Substitutions in a helical minibinder against a PTS EIIA domain

A histidine, able both to form hydrogen bonds and to lie against hydrocarbon, stood between nonpolar and charged side chains on a helical face of the target, a PTS EIIA type-4 domain-containing protein from Bacillota. All structures and changes in binding described here came from calculation, not experiment.

Target sequence: MISLLLLSHGSFADGVKQSLNRFYGESVQIDACCLLNEDDPKHFCDRILQIYRLNQPFEGMLILTDLEDGITTDCAAHVAKLFGDVRVVTGLNLKMALEACALRGELDLNTLARRIAHDAAASIRILP

Starting binder, 64 residues: MKKKEREELEEEIEKVEEQIENIAEQLQNAPEDGESYADSDELFETLQELLSRLIELQEELRKN

Here is the predicted structure of the unmutated complex.
Amino acid sequence: MISLLLLSHGSFADGVKQSLNRFYGESVQIDACCLLNEDDPKHFCDRILQIYRLNQPFEGMLILTDLEDGITTDCAAHVAKLFGDVRVVTGLNLKMALEACALRGELDLNTLARRIAHDAAASIRILP
Amino acid sequence: MKKKEREELEEEIEKVEEQIENIAEQLQNAPEDGESYADSDELFETLQELLSRLIELQEELRKN
């Protein structure tokens, strides 16, 4: 099973995790790290590395970040560059997180990352 | 920022990146036949310090 880590500027990642718990119940094993105004951004990577180390029994880690650029994605990209069992998908939305939860037990890391990146972007529609 | 100062930041970033790769390689190559005498806790702490430094340098480069 692939572990999931949500990263955001501000509490967005916590909010996504809370929404996921509504669909899957409170037993969803997903970590979220929020970079808050009082946090020192240069130490944000420390939190990611600590979670990565604790999740070593999993078959890899998929990091979902809020923005294309910024501290969250910079830290995630550094970790993914260093460890072959880490991938990053930017532009976190609820569809991305829901699909990652549904498929992380069935797909390998690279296939999961490609699938959710594509489907999350494709899910955005202008209505009518 | 002057062109020379930007080049100095980029060189420091490259040095830090090389140090990070070296530590990550040590973590991946830790003896599977037994516990490494280089404590993996110490290697992770060093990696965290280097990544913190890298973020700091990249933020400085972005501002200038």
């Amino acid at each position: 099973m692939i572990s999931l880590l949500l990263l955001s500027h501000g509490s967005f990642a916590d909010g996504v995790k809370q929404s996921l718990n509504r669909f899957y119940g409170e037993s969803v094993q997903i970590d979220a790290c929020c970079l808050l105004n009082e946090d020192d951004p240069k130490h944000f990577c420390d939190r990611i590395l600590q979670i990565y180390r604790l999740n070593q029994p999993f078959e890899g880690m998929l990091i979902l970040t809020d923005l294309e650029d910024g501290i969250t994605t910079d830290c995630a990209a550094h970790v993914a560059k260093l460890f072959g069992d880490v991938r990053v998908v930017t532009g976190l939305n609820l569809k991305m997180a829901l699909e990652a939860c549904a498929l992380r037990g069935e797909l390998d890391l690279n296939t999961l990352a490609r699938r959710i990146a594509h489907d999350a972007a494709a899910s955005i529609r202008i209505l009518p | 920022m002057k062109k020379k100062e930007r080049e100095e930041l980029e060189e420091e970033i490259e040095k830090v990146e090389e140090q990070i790769e070296n530590i990550a390689e040590q973590l991946q190559n830790a003896p599977e036949d037994g516990e490494s005498y280089a404590d993996s806790d110490e290697l992770f702490e060093t990696l965290q310090e280097l990544l913190s430094r890298l973020i700091e340098l990249q933020e400085e480069l972005r501002k200038n």

The binder's second helix initially lay across the target's Leu49, His78 and Leu82, between salt bridges to the target's Arg53 and Asp74, while its first helix also touched that Leu82. Each trial made substitutions in the parent, the best binder so far.

Trial 1. Changing glutamate 21 to serine, aspartate 41 to glutamine, leucine 47 to asparagine and arginine 62 to lysine decreased predicted affinity. No reliable complex was modelled. The parent's Asp41 had paired with target Arg53, and its Leu47 had rested against target Leu49, Leu82 and Phe83. Losing that charge or placing an amide in that nonpolar patch could have been responsible.

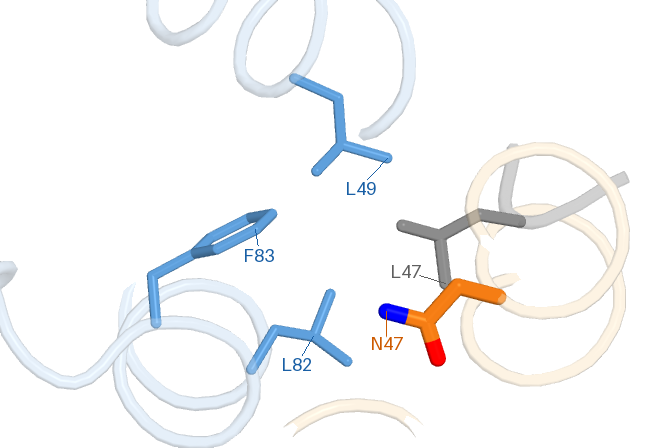
Leucine 47 to asparagine beside target Leu49, Leu82 and Phe83, with the old side chain gray, the new one orange and target residues blue. Only one of the repeated predictions is pictured each time, with dashes for its possible hydrogen bonds; only those that persist from model to model count as bonds in the text.

Trial 2. Leucine 51 to tyrosine with isoleucine 55 to alanine was disfavored by the calculation, and the binder's placement became uncertain. On the second helix, Leu51 had met target Cys45, Leu49 and His78, and Ile55 had met target Lys42, Cys45 and Cys75. Tyrosine may have crowded the interface, or alanine left a gap.

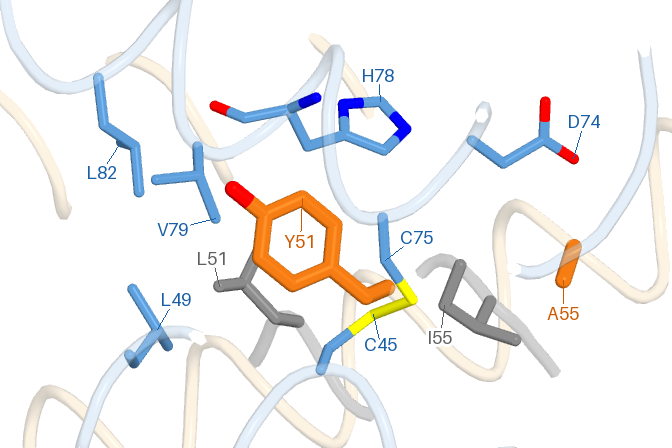
Leucine 51 to tyrosine and isoleucine 55 to alanine near target Cys45, Leu49, Cys75 and His78.

Trial 3. Phenylalanine 44 to tyrosine, serine 52 to glycine, arginine 53 to tyrosine and arginine 62 to alanine gave a predicted loss, with no dependable binding geometry. Alanine could not keep the salt bridge to target Asp74, nor glycine the serine's hydrogen bonds to target His43 and the Lys42 backbone. No single cause could be assigned.

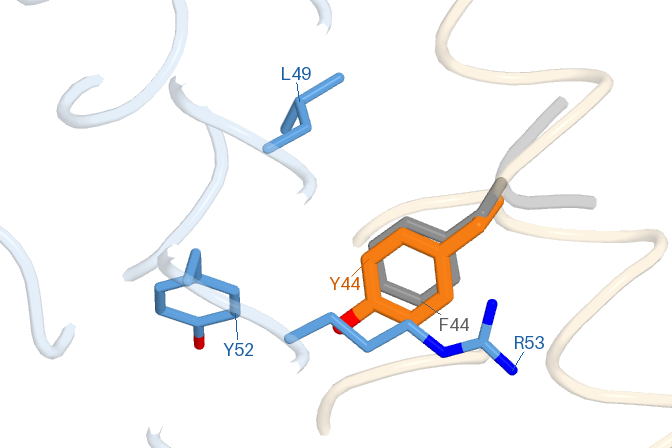
Phenylalanine 44 to tyrosine beside target Leu49, Tyr52 and Arg53.

Trial 4. Predicted affinity increased on changing glutamine 58 to glutamate. Both side chains hydrogen-bonded to target His78. A carboxylate can be a stronger acceptor than an amide, which perhaps outweighed its unfavorable proximity to target Asp74. This variant became the parent.

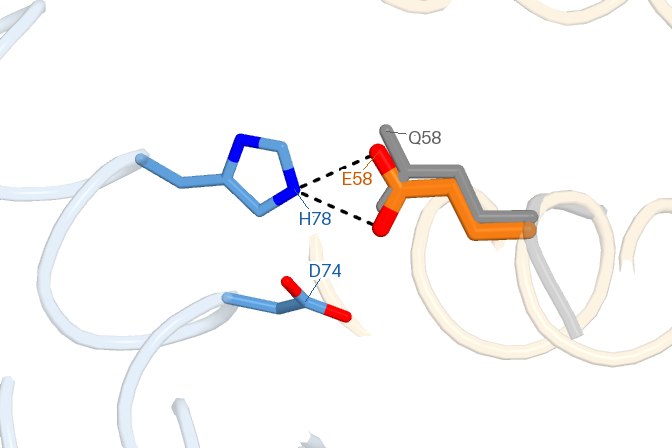
Glutamine 58 to glutamate beside target Asp74 and His78.

Trial 5. Phenylalanine 44 to tyrosine with leucine 51 to glutamine ranked far lower, and no trustworthy complex emerged. Tyrosine preserved the ring that had touched target Arg53. Glutamine was the likelier culprit, since it put a polar group where leucine had filled the middle of the interface.

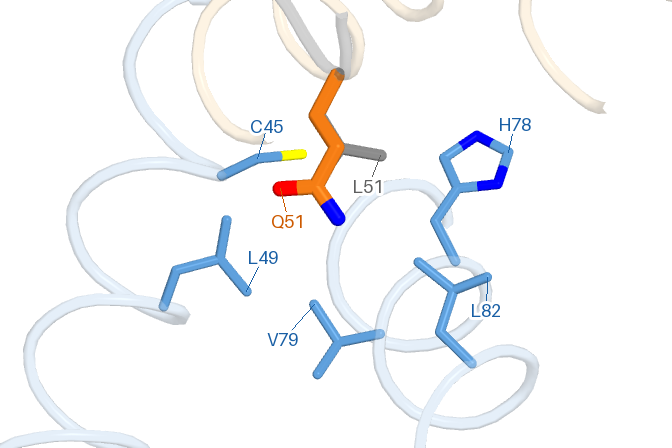
Leucine 51 to glutamine, laid onto the parent's pose, near target Cys45, Leu49, His78, Val79 and Leu82.

Trial 6. Predicted affinity was lower with glutamine 28 to glutamate and glutamate 58 to valine. The binder could not be placed with confidence. Glutamate lacked the donor with which Gln28, on the first helix, had bonded to the backbone of target Leu82, and valine could not hydrogen-bond to target His78.

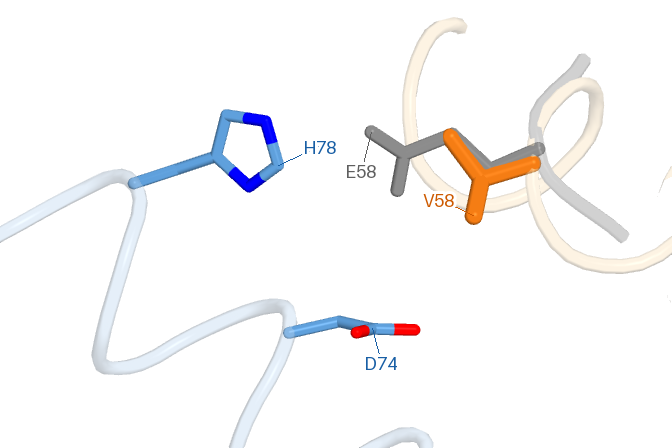
Glutamate 58 to valine beside target Asp74 and His78.

Trial 7. Leucine 54 to asparagine alone caused a large predicted loss and left the complex poorly defined. Leucine had lain against target His78, suggesting that this ring needed nonpolar cover as well as a hydrogen-bond partner. Asparagine also tends to weaken helices.

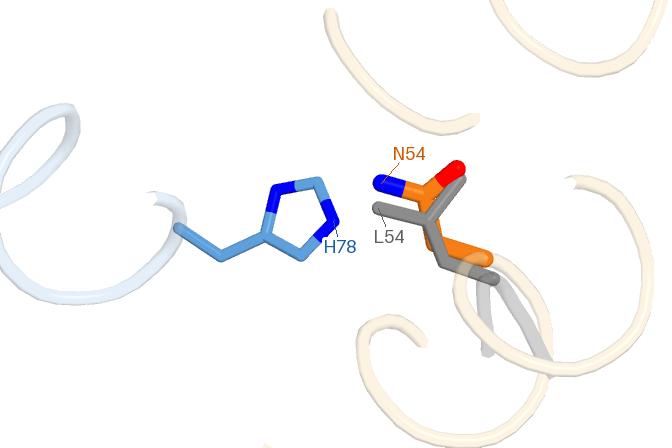
Leucine 54 to asparagine beside target His78.

Trial 8. The calculation strongly disfavored leucine 47 to phenylalanine, serine 52 to valine and arginine 62 to methionine, finding no convincing arrangement. Phenylalanine may have been too bulky for the patch at target Leu49, Leu82 and Phe83. The other substitutions removed the groups bonding to the target's Lys42 backbone and Asp74.

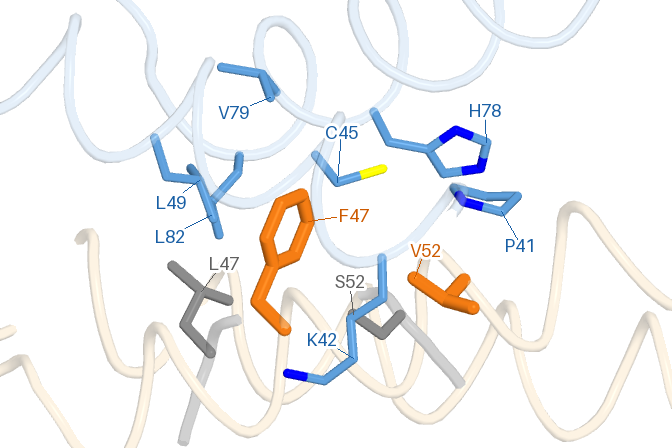
Leucine 47 to phenylalanine and serine 52 to valine near target Lys42, Cys45, Leu49 and Leu82.

Trial 9. With glutamine 28 to phenylalanine and glutamate 58 to histidine, predicted affinity decreased sharply. No reliable model showed where the rings went. They replaced the hydrogen-bond partners of the target's Leu82 backbone and His78, and either might have fitted poorly.

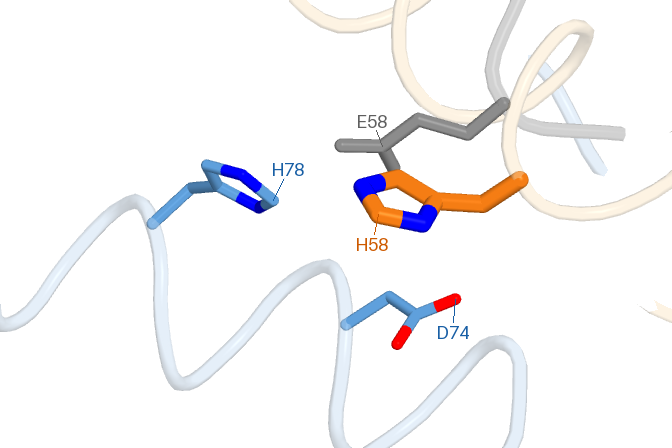
Glutamate 58 to histidine beside target Asp74 and His78.

Trial 10. Glutamine 48 to leucine with glutamate 59 to leucine left predicted affinity essentially unchanged. Leu48 kept the contacts with target Asp46 and Leu49, while Leu59 touched target Pro41 as well as Ile71. Binder Ser52 gained hydrogen bonds, but binder Leu51 lost target Cys45. The added hydrocarbon brought no evident net benefit, and the parent was retained.

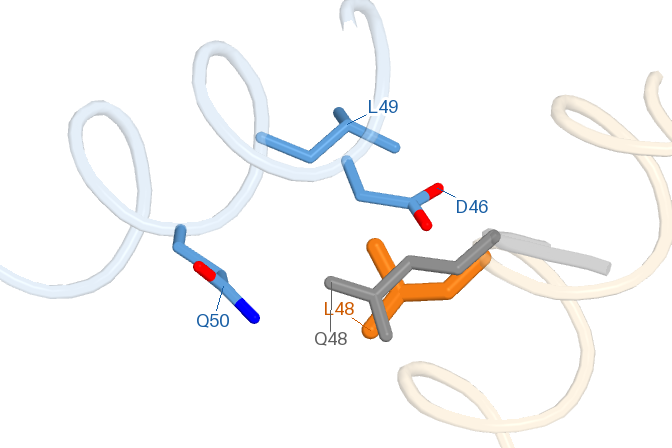
Glutamine 48 to leucine beside target Asp46, Leu49 and Gln50.

Trial 11. Leucine 54 to glutamine with glutamate 58 to glutamine ranked much lower, without a credible binding mode. Both positions had faced target His78. The second substitution undid the gain of trial 4, and the first probably repeated the cost of a polar residue seen in trial 7.

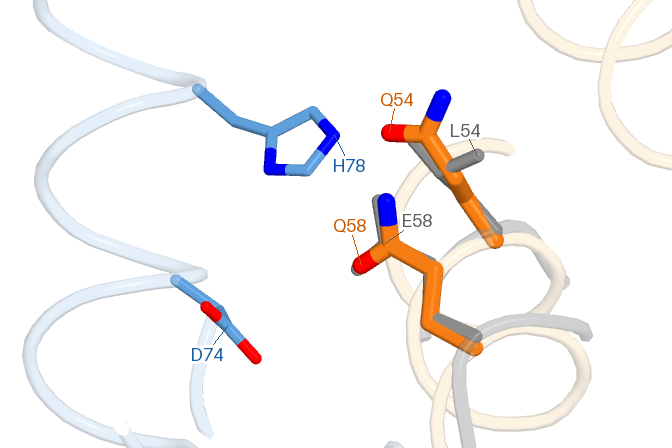
Leucine 54 to glutamine and glutamate 58 to glutamine beside target Asp74 and His78.

Trial 12. Isoleucine 20 to tryptophan produced a large predicted loss. Isoleucine had reached from the first helix to target Leu82. With tryptophan the binder's position was unresolved, plausibly because the indole was too large for that space.

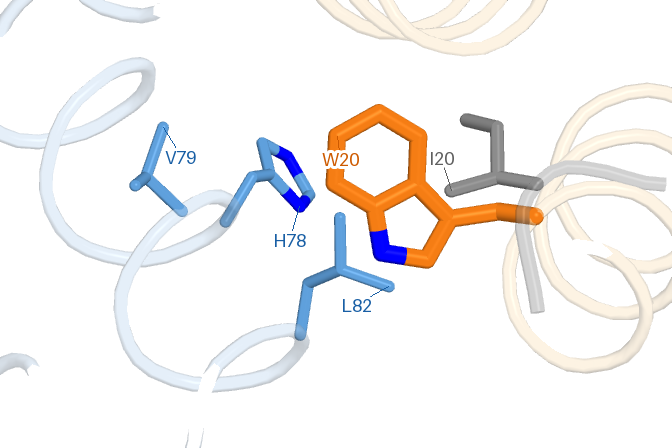
Isoleucine 20 to tryptophan near target His78, Val79 and Leu82.

Trial 13. Phenylalanine 44 to tyrosine with arginine 62 to lysine was favored by the calculation and carried forward. Tyr44 still lay against target Arg53, and Lys62 still paired with target Asp74, so the contacts did not explain the gain. Both had appeared in lower-ranking variants, where the accompanying substitutions were probably at fault.

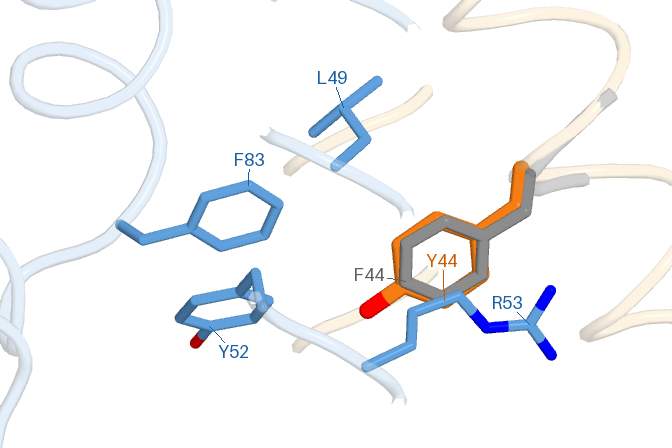
Phenylalanine 44 to tyrosine near target Leu49, Tyr52, Arg53 and Phe83.

Trial 14. Isoleucine 20 to alanine, serine 52 to glycine, glutamate 56 to arginine and glutamate 59 to glutamine gave a predicted gain. Positions 52 and 56 gave up a hydrogen bond and a salt bridge to target Lys42, while Gln59 removed a negative charge near target Asp74. Ala20 still touched target Leu82, and its smaller size may have let the first helix settle closer: binder Glu17, Glu21 and Ala24 newly reached target Lys81, Leu82 and Phe83, respectively. All four substitutions were kept, their separate effects unknown.

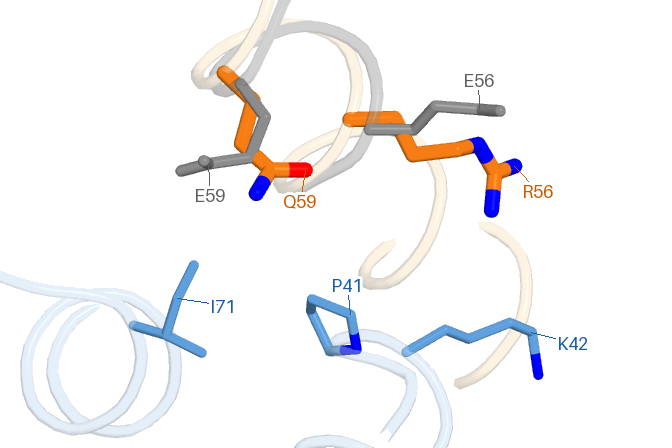
Glutamate 56 to arginine and glutamate 59 to glutamine near target Pro41, Lys42 and Ile71.

Trial 15. Predicted affinity was higher with glutamine 28 to isoleucine and proline 31 to arginine. Isoleucine offered a wholly nonpolar surface to target Phe83, which glutamine had also touched. Proline had made no lasting contact, whereas Arg31 hydrogen-bonded to target Tyr52 and Gln56 and paired with target Asp85. Either could have helped, and both entered the parent.

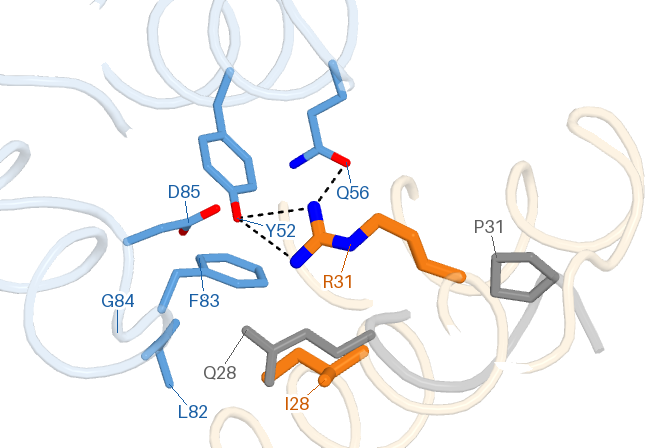
Glutamine 28 to isoleucine and proline 31 to arginine near target Tyr52, Gln56, Phe83 and Asp85.

Trial 16. Tyrosine 37 to glutamate, serine 40 to leucine and glutamine 48 to alanine ranked higher and were adopted. Glu37 kept a backbone hydrogen bond to target Arg53 and added a salt bridge, a plausible source of the gain. Leu40, like serine, only grazed that arginine. Ala48 lost a hydrogen bond to the backbone of target Asp46 but touched that residue and target Lys42. Binder Arg31 lost its bonds to target Tyr52 and Asp85, which were thus apparently dispensable.

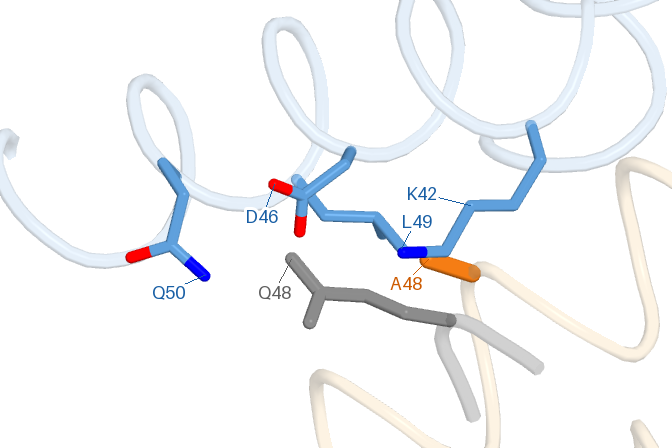
Glutamine 48 to alanine near target Lys42, Asp46, Leu49 and Gln50.

Trial 17. Leucine 40 to phenylalanine, tyrosine 44 to phenylalanine and alanine 48 to lysine decreased predicted affinity. Phe40 lay against target Arg53, and both Phe44 and Lys48 reached target Gln50. However, binder Glu37 lost its backbone hydrogen bond to target Arg53, and binder Leu47 lost target Leu82. The new contacts may have come at the expense of more useful ones.

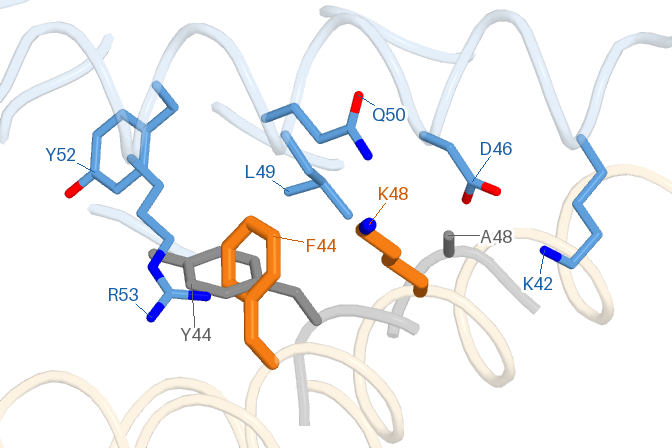
Tyrosine 44 to phenylalanine and alanine 48 to lysine near target Asp46, Leu49, Gln50 and Arg53.

Trial 18. Glutamate 18 to arginine, glutamate 25 to arginine and glutamate 42 to glutamine made little difference to predicted affinity. None of these positions held a steady contact with the target before or after, which probably explained the tolerance of such a shift in charge. Binder Arg56 lost touch with target Pro41, and the parent stood.

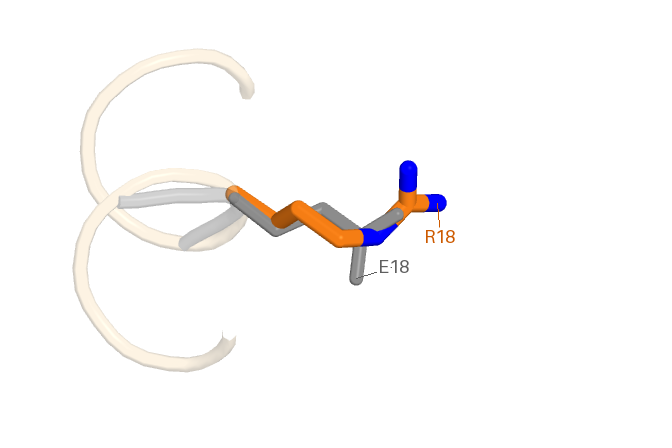
Glutamate 18 to arginine, with no target residue close enough to be drawn.

Trial 19. Lysine 2 to glutamate with glutamate 18 to arginine ranked about level with the parent and was not kept. Neither the terminal loop position nor the first-helix position engaged the target, whichever charge it carried.

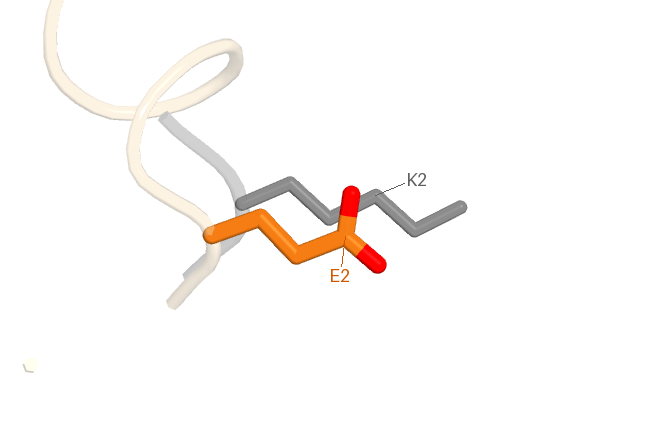
Lysine 2 to glutamate, with no target residue close enough to be drawn.

The best design was that of trial 16, which accumulated the substitutions of trials 4 and 13 to 16. Its predicted affinity was far higher than that of the starting binder, and its interface was modelled with confidence.

Final binder: MKKKEREELEEEIEKVEEQAENIAEQLINAREDGESEADLDELYETLAELLGRLIRLEQELKKN

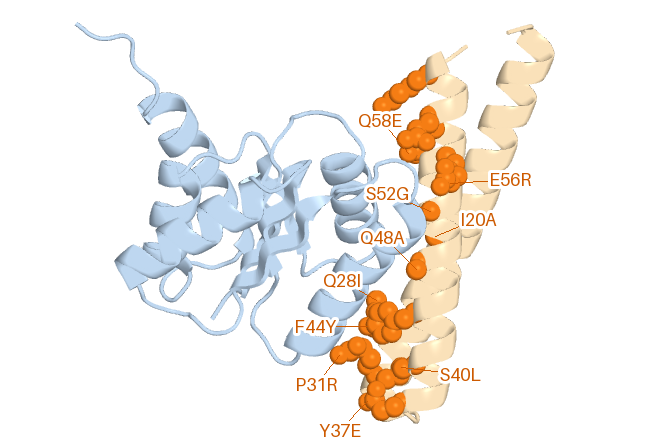
The final complex, with the target pale blue, the binder pale orange and side chains that differ from the start as orange spheres.

Overall, the predictions favored an aliphatic center, with binder Leu47, Leu51, Leu54 and Ile55 covering the target surface around Cys45, Leu49, His78 and Leu82. On the first helix, they favored small residues at 20 and 24 and isoleucine at 28, facing target Leu82 and Phe83. Around this center, the preferred binder offered Glu58 to target His78, a cation at 62 to target Asp74, Glu17 to target Lys81, and Glu37, Asp41 and the Tyr44 ring to target Arg53. Only positions 20, 54 and 58 were tested singly, so the other preferences were less certain. The calculations argued against polar residues at 47, 51 and 54, larger aromatic residues at 20, 47 and 51, and removal of the carboxylate at 58 or the positive charge at 62. Changing charges away from the interface offered no predicted advantage.